# Mutations in a nanobody directed at a class II aldolase/adducin family protein

The target was a class II aldolase/adducin family protein from Chloroflexota.

Target sequence: MKWEKERKAVLETACKMLELGLTVGSSGNVSLRLGGEELLAITPSGHYYDELSPEDIIVTDFEGEVIEGEGAPSIELMMHVAIYKARPDVRAIVHFHSPFASVVAVMGDEIPPILEDQKVFLRGEVKVVPHLPPGSKELAEEVVKALGMQNAVILQNHGAVCVGPGLKEALNACLYLEKTAMAFVFATLAGRARLSHPGERRWT

Starting nanobody, numbered sequentially along the chain: EVQLQASGGGLVQAGGSLRLSCAASRSISEFYIMGWYRQAPGKQRELVASINNEGSTAYPDSVKGRFAISRDNAENTVYLQMNSLKPEDTAVYYCNTVTKDLKTFWGQGTQVTVSS

Computed backbone of the complex, before any changes:
């Protein structure tokens, strides 16, 4: 099997995402940039991750052409490709639908810098991308813009995306985003948000 | 269509400096990000430096503090200043860009050789 190690790692990460409660059912997707080439390994569309084997992980180029694997790649493929093009430092992407990130996705408010581990692992604020059709060019462009040099972005009425220099780092960023979103939501409900930077807008 | 022309490579002694240039056929204000990559014989191409349209830069640890990327919008050119060069920096250096419509274009490589 070509790219066996990488395809196994993508599947293991997707299964871990489900186990950790970062998504439910068959939602979400995981990809890994394959080294030195404009190729990526990505989860297929429409499958439960615990029913997949490594050969079900699809390898595509950055034009969306399937190089290895049977079946269709995730419908979010072009969003992953756009991020990889714009962020040469990113080697892994996790798109997920966790509970508190989803609450923020419904709220539509960006998360200001509020926790120290947010600064370390997410690299600052977490922006919210406007609601746009999954798989569209417009969504991919807005995600790249909102992500900037950060490691996390929230998709309004949809879910979230985290990135990293590897699968472990990208998955960890998902956990830190969920923690940060939970803190933001509860602090907001209590009327007690305190920004970490003087001079930033107070939450009301 | 974007044409990128990389230049400034050559032979230099260890500890020396070189400045690479990447001239673009269109205004670089239209680009989302520009980058420099290198490929040594038998190795995979690797990122050396990147600069986005907001001026944010990124470097791998192997060159951080020795290499600096900059851009000049008036000249439609991106530069890579390489200082304190080591023999392991020997490679073909390529520039690339990703345009705002997320298309990728590569320039031709320029050879950098660092002798001991």
């Amino acid at each position: 099997m070509k790219w066996e190690k990488e395809r196994k790692a993508v599947l293991e990460t997707a299964c871990k995402m489900l186990e950790l409660g970062l998504t439910v059912g068959s939602s979400g997707n995981v990809s890994l940039r394959l080294g030195g080439e404009e190729l990526l390994a990505i989860t297929p569309s429409g499958h439960y991750y615990d029913e997949l084997s490594p050969e079900d992980i699809i390898v595509t180029d950055f034009e969306g052409e399937v190089i290895e694997g049977e079946g269709a790649p995730s419908i979010e493929l072009m969003m992953h490709v756009a991020i990889y093009k714009a962020r040469p430092d990113v080697r892994a992407i996790v798109h997920f639908h966790s509970p508190f990130a989803s609450v923020v996705a419904v709220m539509g408010d960006e998360i200001p810098p509020i926790l120290e581990d947010q600064k370390v692992f997410l690299r600052g604020e977490v922006k919210v991308v406007p609601h746009l059709p999954p798989g569209s060019k417009e969504l991919a462009e807005e995600v790249v813009k909102a992500l900037g040099m950060q490691n996390a972005v929230i998709l309004q009425n949809h879910g979230a995306v985290c990135v990293g220099p590897g699968l472990k780092e990208a998955l960890n960023a998902c956990l830190y985003l969920e923690k940060t979103a939970m803190a933001f939501v509860f602090a907001t409900l209590a009327g007690r948000a305190r920004l970490s930077h003087p001079g930033e807008r107070r939450w009301t | 269509e974007v044409q990128l022309q990389a230049s400034g490579g050559g032979l230099v002694q260890a500890g020396g400096s070189l400045r690479l240039s990447c001239a673009a056929s269109r205004s670089i204000s239209e680009f989302y990000i520009m980058g420099w990559y290198r490929q040594a014989p038998g190795k995979q191409r690797e990122l050396v430096a990147s600069i986005n349209n907001e001026g944010s830069t990124a470097y791998p640890d192997s060159v951080k503090g020795r290499f600096a990327i900059s851009r000049d919008n008036a000249e439609n050119t991106v530069y890579l200043q390489m200082n304190s060069l080591k023999p392991e920096d020997t490679a073909v250096y390529y520039c690339n860009t990703v345009t705002k419509d997320l298309k990728t274009f590569w320039g031709q490589g320029t050879q950098v050789t660092v002798s001991s």

None of these binders was made or assayed; all structures and binding effects are computed predictions.

## Ile33 to Lys

The starting nanobody, which served as the first parent sequence, could not be placed reliably on the target, so its Ile33 in CDR1 had no assignable contacts. With Lys at this position, engagement with the target likely faded. The variant's placement was also uncertain, leaving the loss unexplained, and the mutation was dropped.

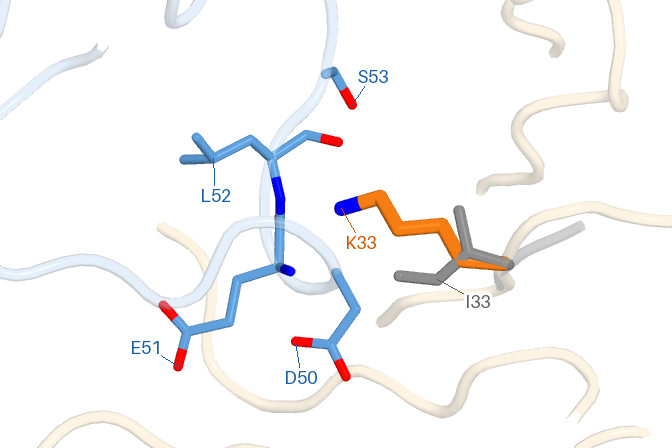
Ile33 to Lys near target Asp50, Glu51, Leu52 and Ser53, with the parent overlaid on the variant's pose (old side chain gray, new orange, target residues blue). The close-ups each come from a single predicted structure, whose polar contacts are dashed; the discussion ignores those that don't recur across predictions.

## Lys100 to Tyr

Binder Lys100 in CDR3 likewise had no defined partner. Replacing it with Tyr made for a worse predicted binder. Trading a flexible cation for an aromatic ring produced no dependable binding mode, and the parent sequence was kept.

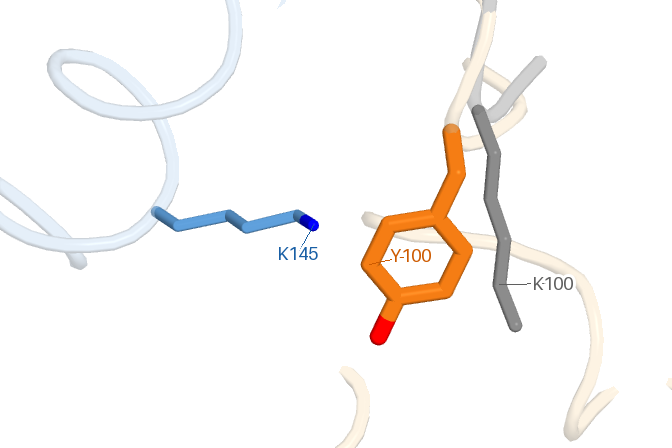
Lys100 to Tyr beside target Lys145.

## Thr104 to Pro

Binder Thr104, another CDR3 residue without established contacts, was changed to Pro. In silico, the mutation lowered affinity for the target and was discarded. Proline restricts the backbone and may have distorted the loop, but there was no trustworthy complex in which to check this.

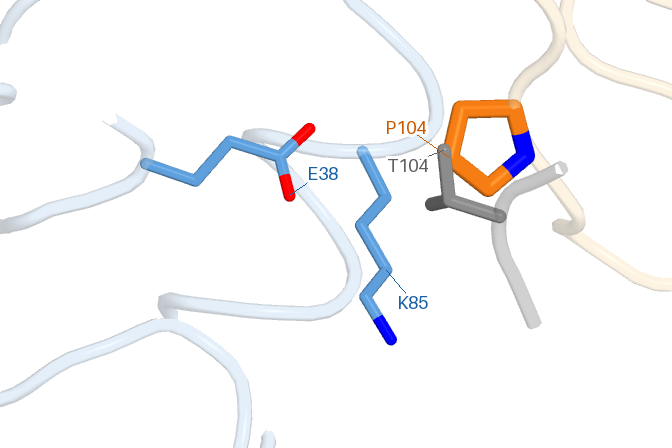
Thr104 to Pro with target Glu38 and Lys85.

## Ser50 to Phe and Asp101 to Ser

This variant combined Ser50 to Phe in CDR2 with Asp101 to Ser in CDR3, neither original residue having a known partner. Owing to the pair, the modeled complex strengthened greatly, and the variant became the parent sequence.

The nanobody now adopted a defined position, with its Phe50 resting against target Pro88, Asp89 and Met149, while its Ser101 made no lasting contact. Proline and methionine offer good nonpolar surfaces to an aromatic ring, although this variant alone could not apportion the gain between the mutations.

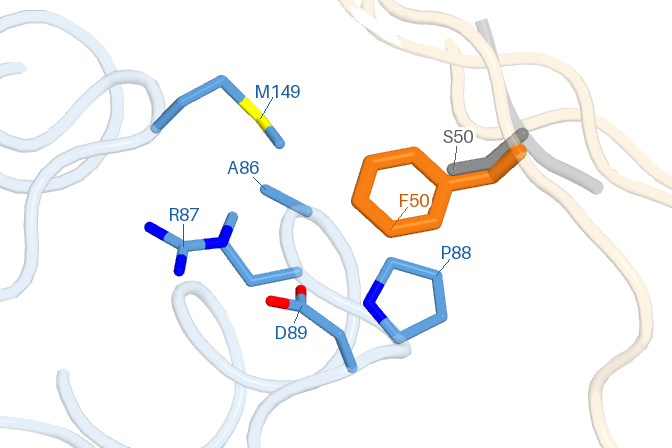
Ser50 to Phe among target Ala86, Arg87, Pro88, Asp89 and Met149.

## Ile33 to Val

In the new parent sequence, binder Ile33 lay against target Ala86 and Pro88. Modeling suggested that, upon its mutation to Val, the binder gained affinity, and the change was carried forward. Val33 touched the same residues, so no new contact explained the gain. Being a carbon smaller but still branched and nonpolar, valine may have fitted this surface with less crowding.

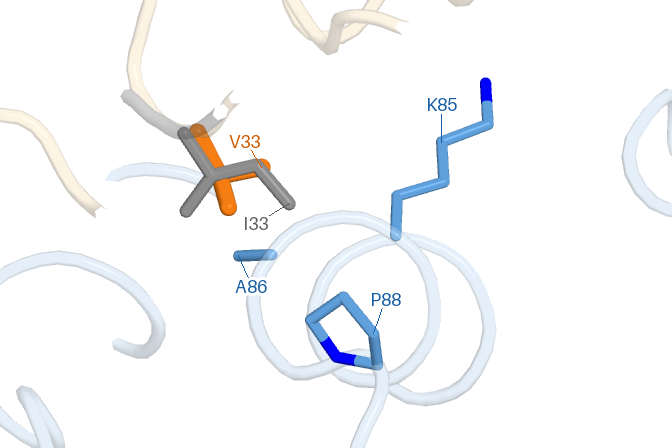
Ile33 to Val with target Lys85, Ala86 and Pro88.

## Val98 to Tyr

Binder Val98 in CDR3, which leaned on target Lys85, was replaced by Tyr. Set against the parent sequence, the variant was a far weaker predicted binder and was not kept.

Tyr98 reached target Ala86 as well as Lys85. Binder Leu102, however, lost its backbone hydrogen bond to target Lys85 and met target Lys137 and Glu141, while binder Val33 left target Pro88. The large ring probably pushed neighboring parts of the interface out of position.

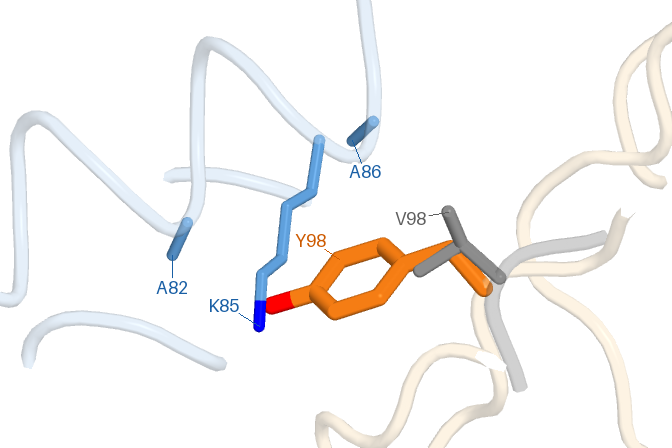
Val98 to Tyr near target Ala82, Lys85 and Ala86.

## Val98 to Arg

The same valine, in contact with target Lys85, was next changed to Arg. This variant's engagement with the target likely fell sharply, and Val98 stayed.

Arg98 still lay along target Lys85, hydrogen-bonded to its backbone and formed a salt bridge with target Glu38, but binder Val33 lost target Ala86. The added polar bonds apparently did not repay the cost of confining a long, charged side chain where a compact one had sat.

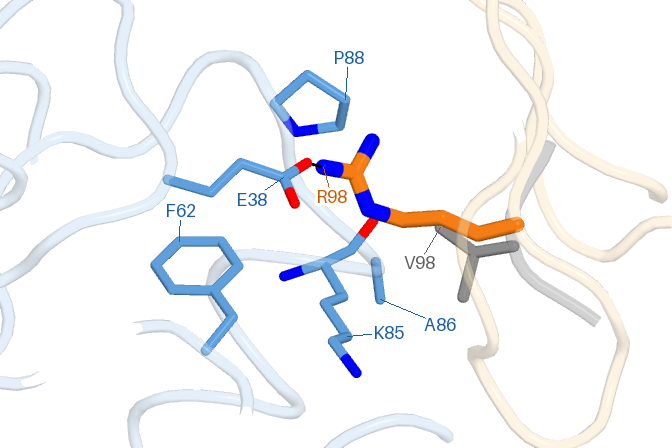
Val98 to Arg with target Glu38, Phe62, Lys85, Ala86 and Pro88.

## Phe50 to Ser

Binder Phe50, which covered target Pro88, Asp89 and Met149, was returned to Ser. The reversion made for a worse binder in the model and was rejected. Ser50 reached only Pro88, suggesting that the broad surface of the ring had contributed to the earlier gain from the double mutation.

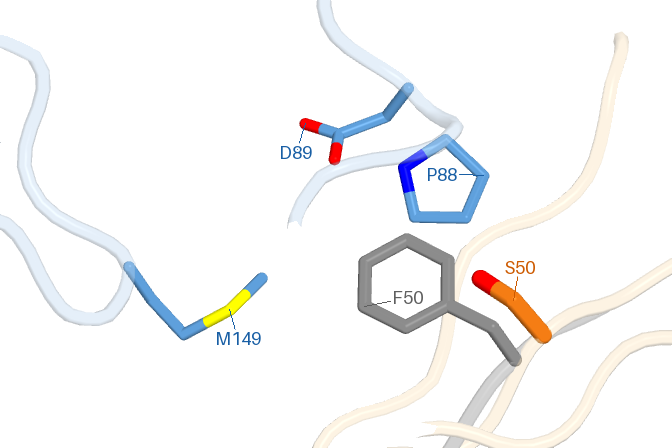
Phe50 to Ser facing target Pro88, Asp89 and Met149.

## Ser101 to Asp

Binder Ser101, which had no persistent partner, was returned to Asp. In silico, this left affinity about the same, and the parent sequence kept Ser.

Asp101 also stayed free of the target. Elsewhere, binder Tyr37 picked up target Glu37 and binder Val33 lost target Ala86. Together, the reversions pointed to Phe50 as the source of the double mutation's benefit.

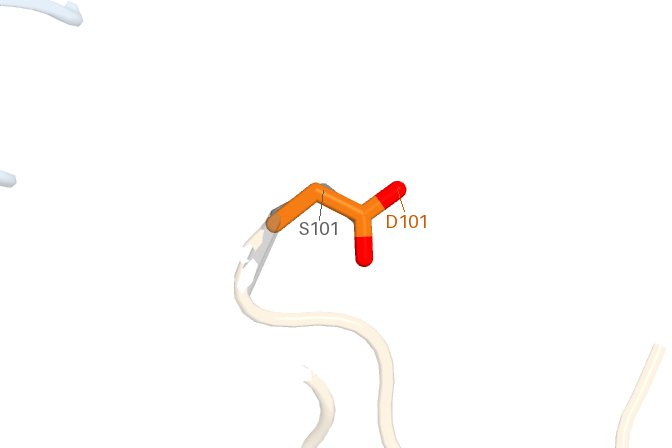
Ser101 to Asp, with no target residue near enough to be drawn.

## Phe50 to Ser and Ser56 to Gly

Phe50 to Ser was paired with Ser56 to Gly, also in CDR2. Both original residues touched target Met149, and Phe50 additionally met target Pro88 and Asp89. Owing to these mutations, the predicted complex weakened, and neither was retained.

Ser50 held only Pro88, and Gly56 merely grazed Met149. A new contact between binder Ala58 and target Asp89 seemingly failed to make up for the lost packing.

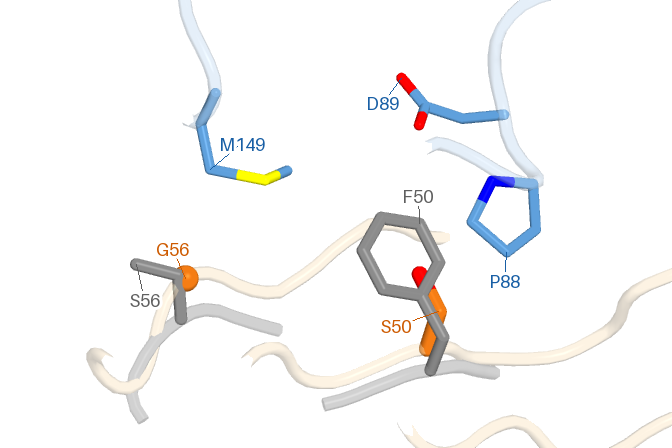
Phe50 to Ser and Ser56 to Gly with target Pro88, Asp89 and Met149.

## Val33 to Met and Asn52 to Phe

Binder Val33, seated on target Ala86 and Pro88, became Met, while Asn52 in CDR2, which only brushed target Met149, became Phe. Modeling suggested that the binder lost much of its affinity, and the pair was dropped. The variant had no reliable placement. Both side chains had grown, making crowding plausible, but neither could be blamed individually.

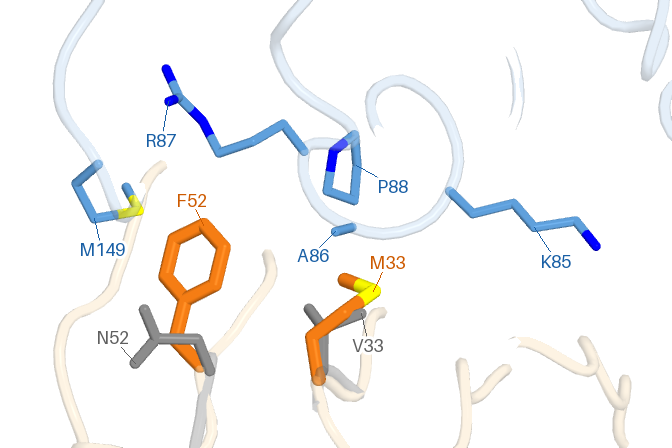
Val33 to Met and Asn52 to Phe, overlaid on the parent's pose, with target Lys85, Ala86, Arg87, Pro88 and Met149.

## Tyr32 to Trp and Thr104 to His

Binder Tyr32 in CDR1, which rested on target Val144, was changed to Trp, and binder Thr104, in glancing contact with target Glu38 and Lys85, to His. Compared with the parent sequence, the variant was predicted to bind far more weakly and was set aside. No dependable complex emerged, so the contacts could not reveal which mutation was responsible.

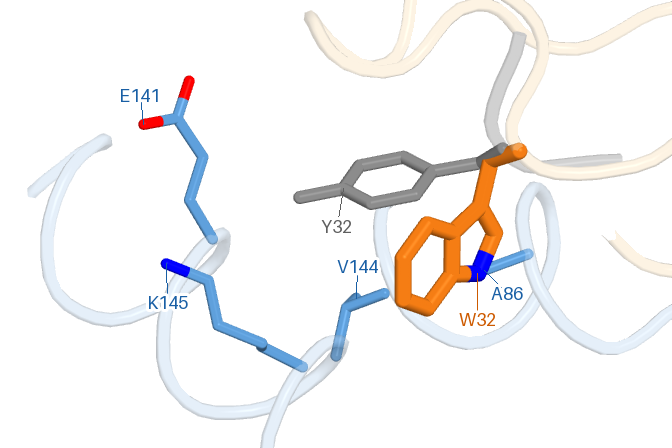
Tyr32 to Trp near target Ala86, Glu141, Val144 and Lys145.

## Val98 to Glu and Leu102 to Trp

Val98 to Glu and Leu102 to Trp altered CDR3 residues that held target Lys85, the former by packing and the latter by a backbone hydrogen bond. The variant's engagement likely dropped steeply, and the parent sequence stood.

Its position on the target became uncertain. Placing an acid near a lysine thus guaranteed no benefit, although burial of the charge, the bulk of tryptophan or both could have caused the loss.

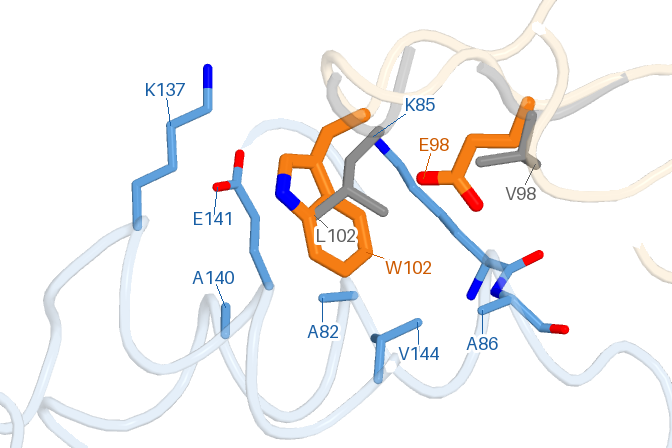
Val98 to Glu and Leu102 to Trp, overlaid on the parent's pose, near target Ala82, Lys85, Ala86, Glu141 and Val144.

## Asn52 to Ser and Thr57 to Arg

Binder Asn52 and Thr57 in CDR2, each just reaching target Met149, became Ser and Arg, respectively. The combination made for a far worse predicted binder and was not adopted.

Neither new residue maintained contact with the target, while binder Leu102 gained a contact with target Glu141. These modest changes did not explain so large a loss, which may have reflected an altered CDR2 conformation.

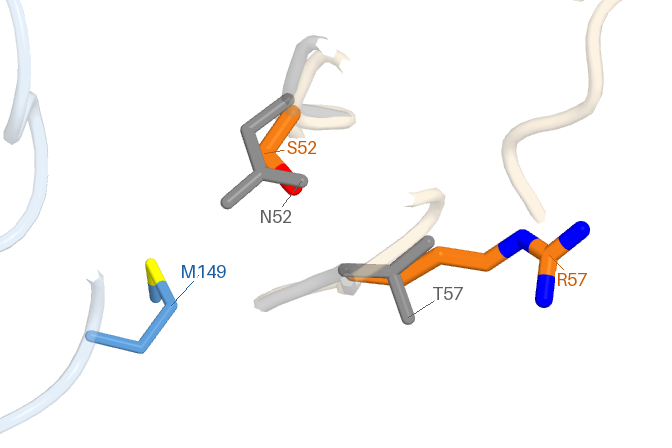
Asn52 to Ser and Thr57 to Arg beside target Met149.

## Leu102 to Ile

Binder Leu102, whose backbone hydrogen-bonded to target Lys85, was replaced by its isomer Ile. In silico, affinity was essentially unaltered, and Leu remained in the parent sequence.

Ile102 preserved the hydrogen bond and settled against target Ala82, Lys85 and Val144, but binder Val33 lost target Pro88. The changes in packing may have canceled out.

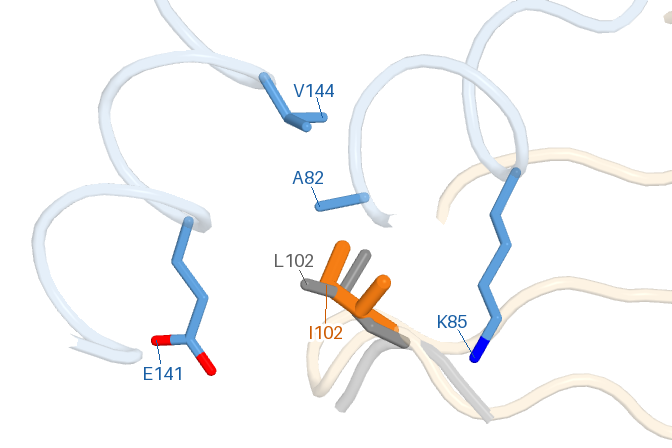
Leu102 to Ile with target Ala82, Lys85, Glu141 and Val144.

## Asn52 to Tyr

Binder Asn52, at the edge of target Met149, was mutated alone to Tyr. Owing to this change, the computed complex weakened greatly, and Asn was kept.

Tyr52 hydrogen-bonded to the backbone of target Ala86 and lay against target Arg87 and Met149, while binder Phe50 lost its hold on Met149. The new ring probably made its contacts at the expense of a more valuable arrangement around Phe50.

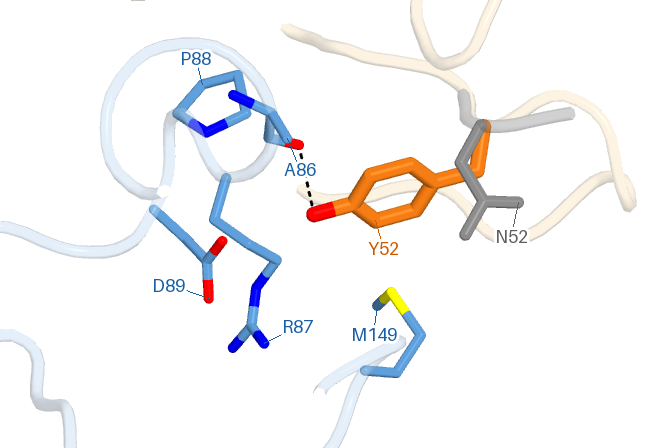
Asn52 to Tyr among target Ala86, Arg87, Pro88, Asp89 and Met149.

## Val98 to Gly

Val98 to Gly removed the binder side chain that leaned on target Lys85. Modeling suggested that the binder lost a great deal of affinity, and the mutation was rejected. Gly98 made no stable contact and may also have loosened CDR3. Since larger residues had fared badly too, the site appeared to need a side chain of about valine's size.

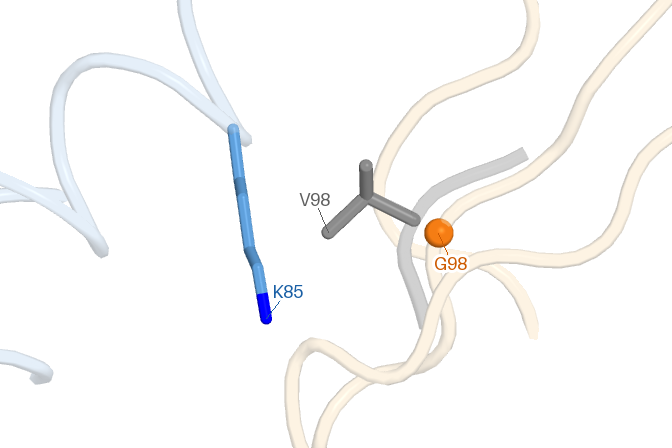
Val98 to Gly beside target Lys85.

## The final design and the preferences of the target

The best design carried Ile33 to Val, Ser50 to Phe and Asp101 to Ser. It was predicted to bind far better than the starting nanobody, with a confidently modeled interface.

Final sequence: EVQLQASGGGLVQAGGSLRLSCAASRSISEFYVMGWYRQAPGKQRELVAFINNEGSTAYPDSVKGRFAISRDNAENTVYLQMNSLKPEDTAVYYCNTVTKSLKTFWGQGTQVTVSS

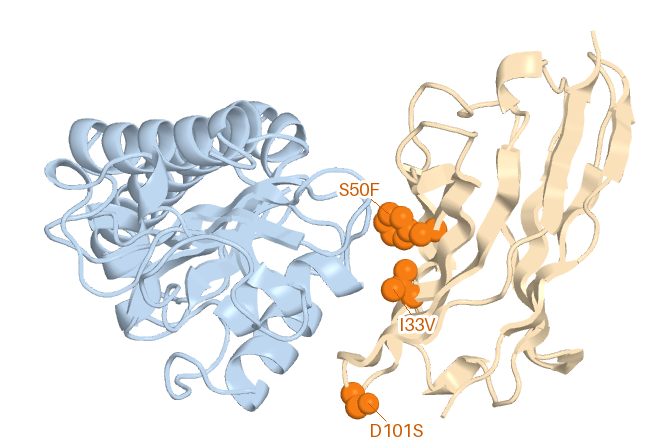
The final complex, with the target pale blue, the binder pale orange and the side chains that differ from the start as orange spheres.

The predictions favored closely fitted, largely nonpolar packing around target Lys85, Ala86, Pro88, Asp89 and Met149. On the binder, this meant an aromatic Phe at position 50 and a compact, branched Val at positions 33 and 98. Position 102 accepted Leu or Ile, both preserving the backbone hydrogen bond to target Lys85, and position 101 accepted Ser or Asp. Position 52 was best left as Asn, despite its marginal contact.

Around this center, binder Tyr32 met target Val144 and binder Ser56 met target Met149. In the binder framework, Gln44 touched target Gly35 and Gly36, Leu47 touched target Pro88, and Trp106 hydrogen-bonded to target Glu38. None of these binder residues was mutated alone, so their individual importance remained unknown.

The predictions disfavored shrinking Phe50 to Ser, putting Tyr at position 52, and giving position 98 a bulky or charged side chain, or none at all. Extra hydrogen bonds and a salt bridge brought no predicted benefit where the residues supplying them disturbed the existing packing.